A nanobody interface on a Vulcanisaeta nucleotidyltransferase domain

A tryptophan on a strand is the most distinctive residue of this site on the nucleotidyltransferase domain-containing protein from Vulcanisaeta. Beside it runs a helical surface that mixes aliphatic and polar side chains. All structures here are predicted, and every outcome is inferred from them without measurement.

Target sequence: MNIEEVILEATKIVTPSPEEKVKVMNVANDILKLLTSELLKRNYRNFDVTIQGSVAKDTWLPGDRDIDIFIVLSRDYFNMIKDGSIINDLIGIAVENNINWNIKYAQHPYIQFLIDDFEIDVVPCIRINLVRNH

Starting nanobody: QVQLVESGGGLVQAGGSLRLSCAASGFTSPIIEMAWYRQAPGKEREWVAAIAVVLGITKYADSVKGRFTISRDNAKNTVYLQMNSLKPEDTAVYYCYVLSASEYWGQGTQVTVSA

Numbering is sequential along each chain. Mutated positions always belong to the binder, and named residues belong to the target unless marked otherwise. At the start, the binder's CDR2 covers W101 and the helical residues N88, I91 and V95. CDR1 meets D83, G84, I87 and P109, while CDR3 lies against I103, Y105 and P109.

The first candidate combines I to V at position 57, L to I at position 99 and A to H at position 101. The original isoleucine rests on V95 and W101, the leucine lies against I103, Y105 and P109, and the alanine grazes K82, D83, Y105 and P109. It ranks better and becomes the working design. Positions 57 and 99 keep their partners and the histidine makes only light contact, but hydrogen bonds appear from binder K59 to N102 and from binder S102 to Y105. The loops may sit more snugly, though no single mutation can be credited from this comparison.

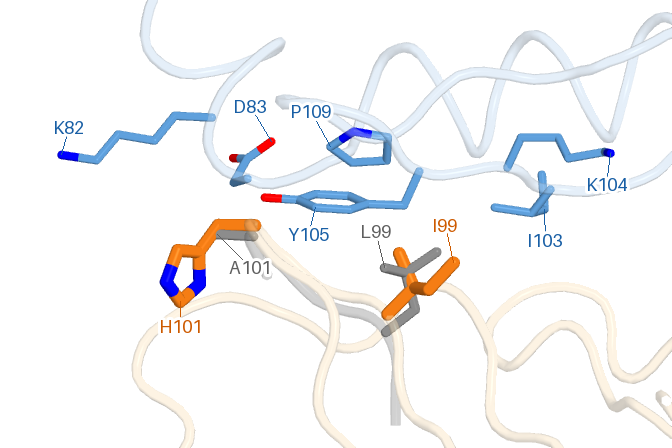
L to I at position 99 and A to H at position 101, with old side chains gray, new ones orange and target residues, including K82, I103, Y105 and P109, blue. Only one of the repeated predictions is pictured each time, with dashes for its possible hydrogen bonds; the description keeps to bonds found in a majority of the models.

The next candidate changes P to G at position 30, V to L at position 54 and L to R at position 55, whose old residues contact D83, N88 and I91, respectively. It ranks far worse, and its placement on the target is uncertain. Glycine may loosen CDR1, or a charged arginine may suit the nonpolar I91 poorly, but the effects cannot be separated.

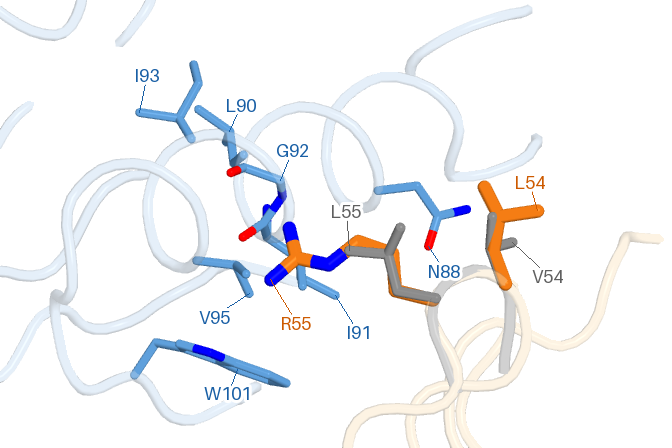
L to R at position 55 and V to L at position 54, overlaid on the earlier pose near N88, I91, V95 and W101.

In CDR3, E to L at position 103 replaces a glutamate that leans on Y105. The result ranks far worse. Leucine still meets the ring, but binder S102 no longer packs against it. The glutamate may help hold this part of the loop in place, or its charge may suit a partly exposed position.

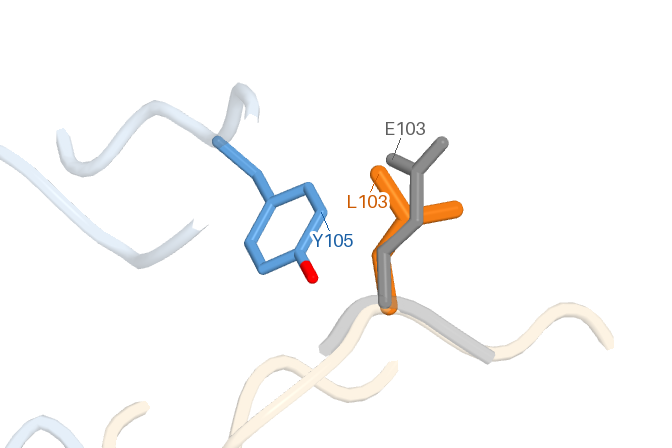
E to L at position 103, beside Y105.

The mutation V to K at position 54 alters a CDR2 valine that touches N88. This candidate ranks better and is carried forward. Lysine has the same partner, so the contacts do not explain the gain. A flexible chain with a charged tip plausibly suits the polar asparagine and nearby solvent better than valine does.

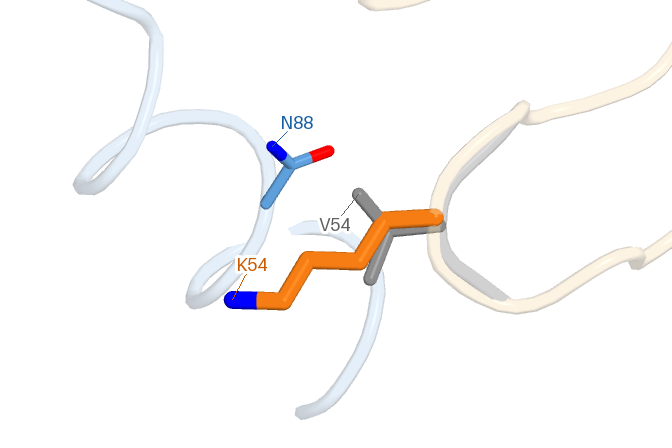
V to K at position 54, beside N88.

With Y to F at position 97, a tyrosine that only brushes Y105 loses its hydroxyl. The candidate ranks worse. Phenylalanine makes no consistent contact with the target, and the hydroxyl may have helped to orient the base of CDR3.

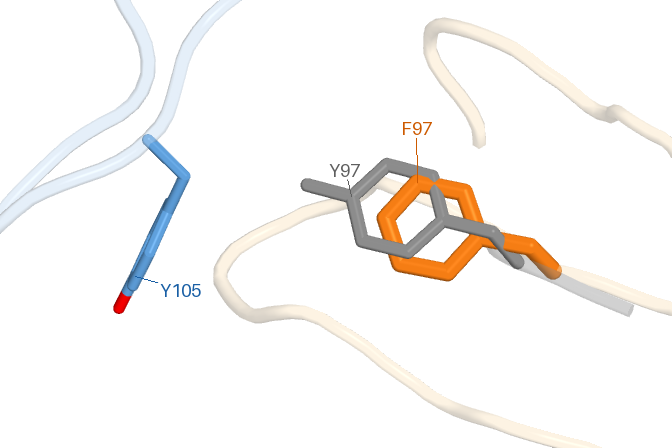
Y to F at position 97, with Y105.

Exchanging L to I at position 55 reshapes the side chain that rests on I91. It ranks worse than the working design. The contact survives, but isoleucine branches closer to the backbone, which may fit the loop or the helix surface less well.

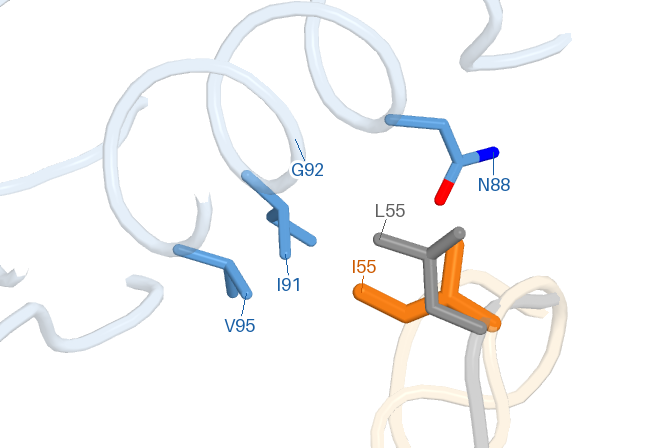
L to I at position 55, among N88, I91, G92 and V95.

Another candidate replaces the same leucine on I91, with L to F at position 55. The ranking is essentially unchanged, and leucine stays. The ring reaches N88 and G92 as well as I91, and binder S29 meets D83, but binder K59 loses its hydrogen bond to N102. These gains and losses may cancel.

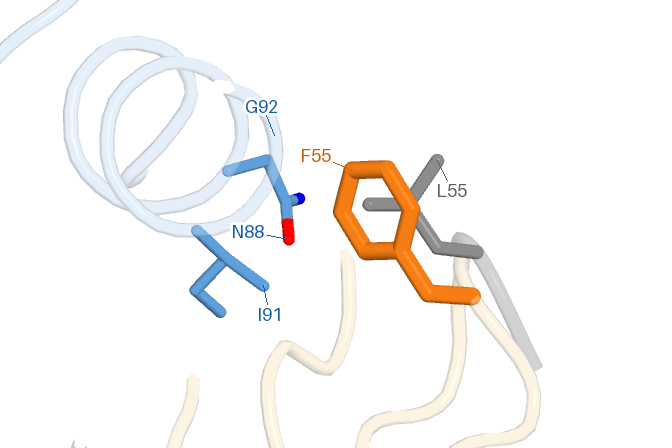
L to F at position 55, with N88, I91 and G92.

Three mutations then come together: K to V at position 54, L to V at position 55 and S to G at position 102. The lysine touches N88 and the leucine I91, while the serine both hydrogen-bonds to Y105 and lies against it. The combination ranks worse. Both valines keep the helix contacts, but glycine only skims Y105. Losing the serine hydroxyl may contribute, although the candidate also undoes the favorable lysine and again branches position 55 near the backbone.

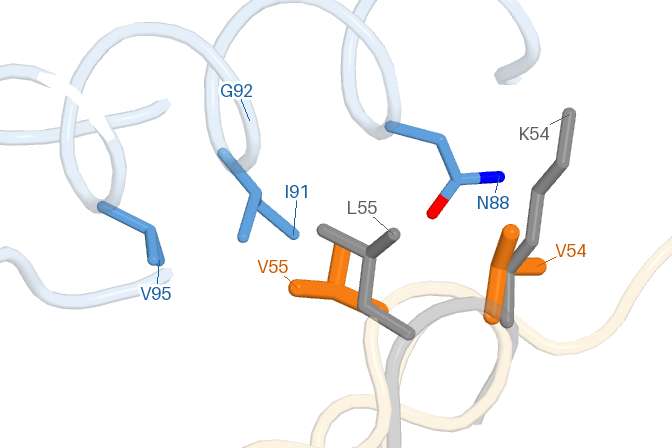
L to V at position 55 and K to V at position 54, near N88, I91, G92 and V95.

On its own, I to L at position 99 restores the starting residue where isoleucine contacts I103, Y105 and P109. This reversion ranks worse. Leucine keeps all three partners, and binder S29 gains contact with D83, so the difference probably lies in how closely each isomer fits this nonpolar patch.

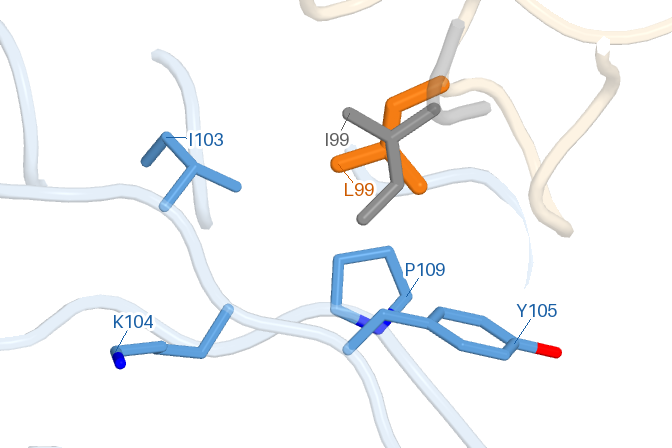
I to L at position 99, with I103, K104, Y105 and P109.

Asparagine enters each loop through P to N at position 30, K to N at position 59 and S to N at position 102. The proline sits on D83 and the serine engages Y105. The lysine lies along W101 and hydrogen-bonds to its backbone and to N102. Together the mutations rank far worse. Position 59 now bonds to N100 and the W101 backbone, and position 102 still bonds to Y105, but close packing fades at all three positions. Hydrogen bonds alone seem not to replace it, even with an added contact from binder V57 to V95.

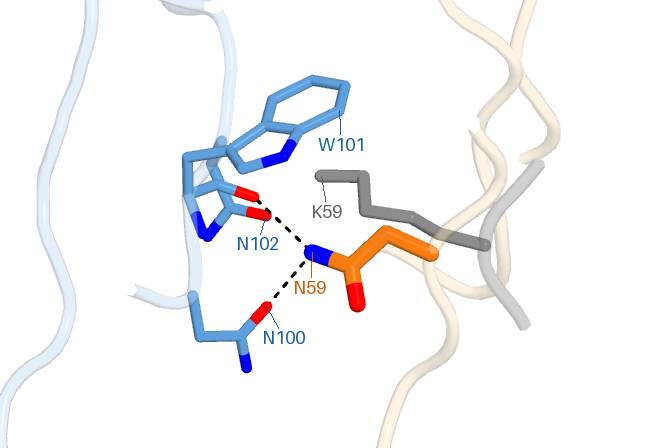
K to N at position 59, with N100, W101 and N102.

The following candidate makes the reversions V to I at position 57, I to L at position 99 and H to A at position 101. In the working design, the valine touches W101, the isoleucine covers I103, Y105 and P109, and the histidine now rests on K82. The candidate ranks worse. Position 57 adds V95, but alanine hardly reaches K82, and the hydrogen bonds to N102 and Y105 disappear. This mirrors the first candidate and suggests that the three residues, as a group, support those bonds.

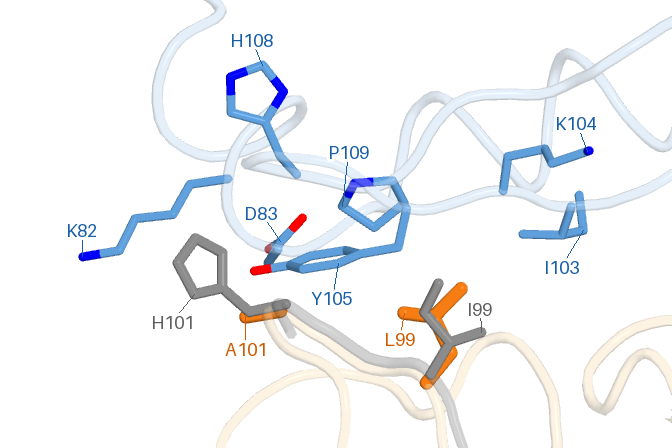
I to L at position 99 and H to A at position 101, near K82, D83, I103, Y105 and P109.

In CDR1, P to I at position 30 replaces the proline lying on D83. It ranks about level with the working design, which keeps its proline. Isoleucine makes only glancing contact with D83, S85 and N88, so neither the proline ring nor its packing appears essential.

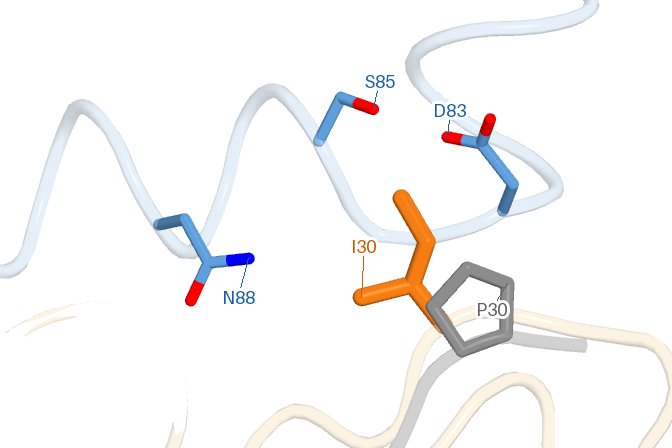
P to I at position 30, with D83, S85 and N88.

A further candidate joins I to V at position 32, K to F at position 59 and S to V at position 100. The isoleucine spans G84, I87 and P109, the lysine engages W101 and N102, and the serine grazes P109. It ranks far worse, with no reliable binding geometry predicted. Valine may underfill the space at position 32, and phenylalanine lacks lysine's hydrogen-bonding tip, but the cause is not isolated.

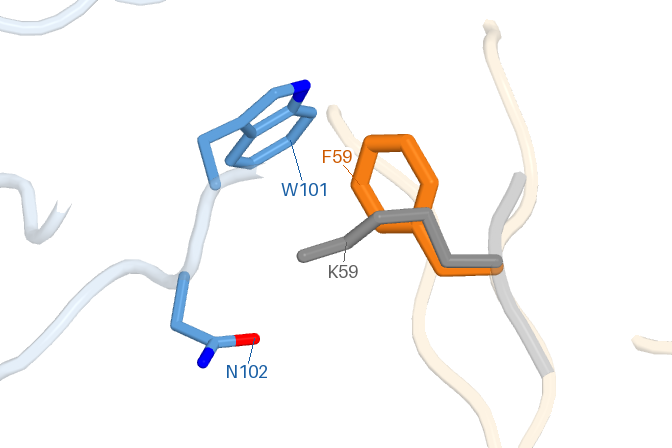
K to F at position 59, superimposed on the earlier pose beside W101 and N102.

The single mutation S to P at position 100 replaces that same serine at the edge of P109. The design ranks far worse. Proline gains contact with Y105, but binder S102 loses its hydrogen bond to that tyrosine and binder E103 no longer lies against it. Proline's restricted backbone probably distorts CDR3.

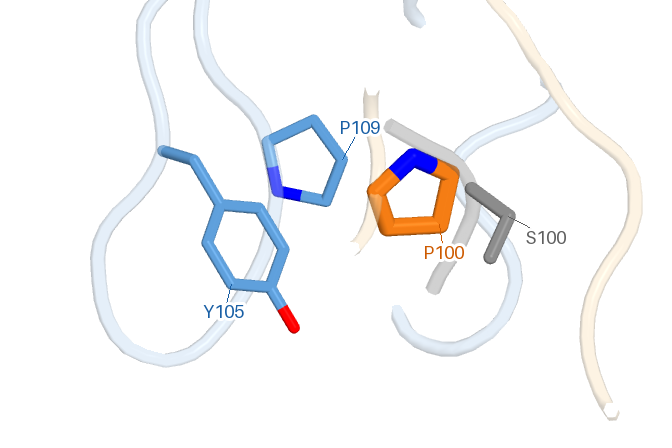
S to P at position 100, with Y105 and P109.

The mutation S to Y at position 29 enlarges a CDR1 serine that scarcely reaches K82. This candidate ranks better and is adopted. Tyrosine settles against K82, probably by offering its broad ring to the lysine's aliphatic stem.

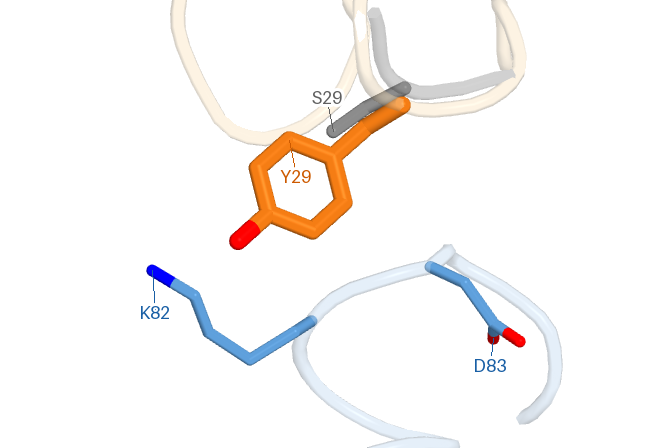
S to Y at position 29, with K82 and D83.

The best design overall is: QVQLVESGGGLVQAGGSLRLSCAASGFTYPIIEMAWYRQAPGKEREWVAAIAVKLGVTKYADSVKGRFTISRDNAKNTVYLQMNSLKPEDTAVYYCYVISHSEYWGQGTQVTVSA

It carries S to Y at position 29, V to K at position 54, I to V at position 57, L to I at position 99 and A to H at position 101. It ranks far better than the starting nanobody, and its interface is predicted with confidence.

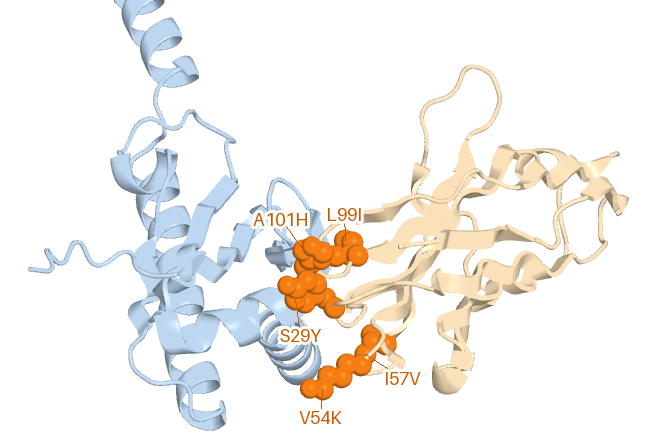
The final complex, with the target pale blue, the binder pale orange and side chains that differ from the start as orange spheres.

The predictions favor a binder that combines packing with hydrogen bonds at both aromatic residues of the site. Around W101, this means binder A52 and V57 together with binder K59, which also bonds to N102. Around Y105, it means binder S102 and E103, with binder Y97 nearby. Isoleucines at positions 32 and 99 cover the nonpolar surface of I87, I103 and P109. Along the helical surface, the predictions prefer tyrosine at position 29, lysine at position 54 and leucine or phenylalanine at position 55, while position 30 accepts proline or isoleucine. They disfavor branching near the backbone at position 55, phenylalanine at position 97, leucine at position 99 or 103, and proline at position 100. Replacing binder K59 or S102 also looks unfavorable, although that evidence comes only from combined mutations.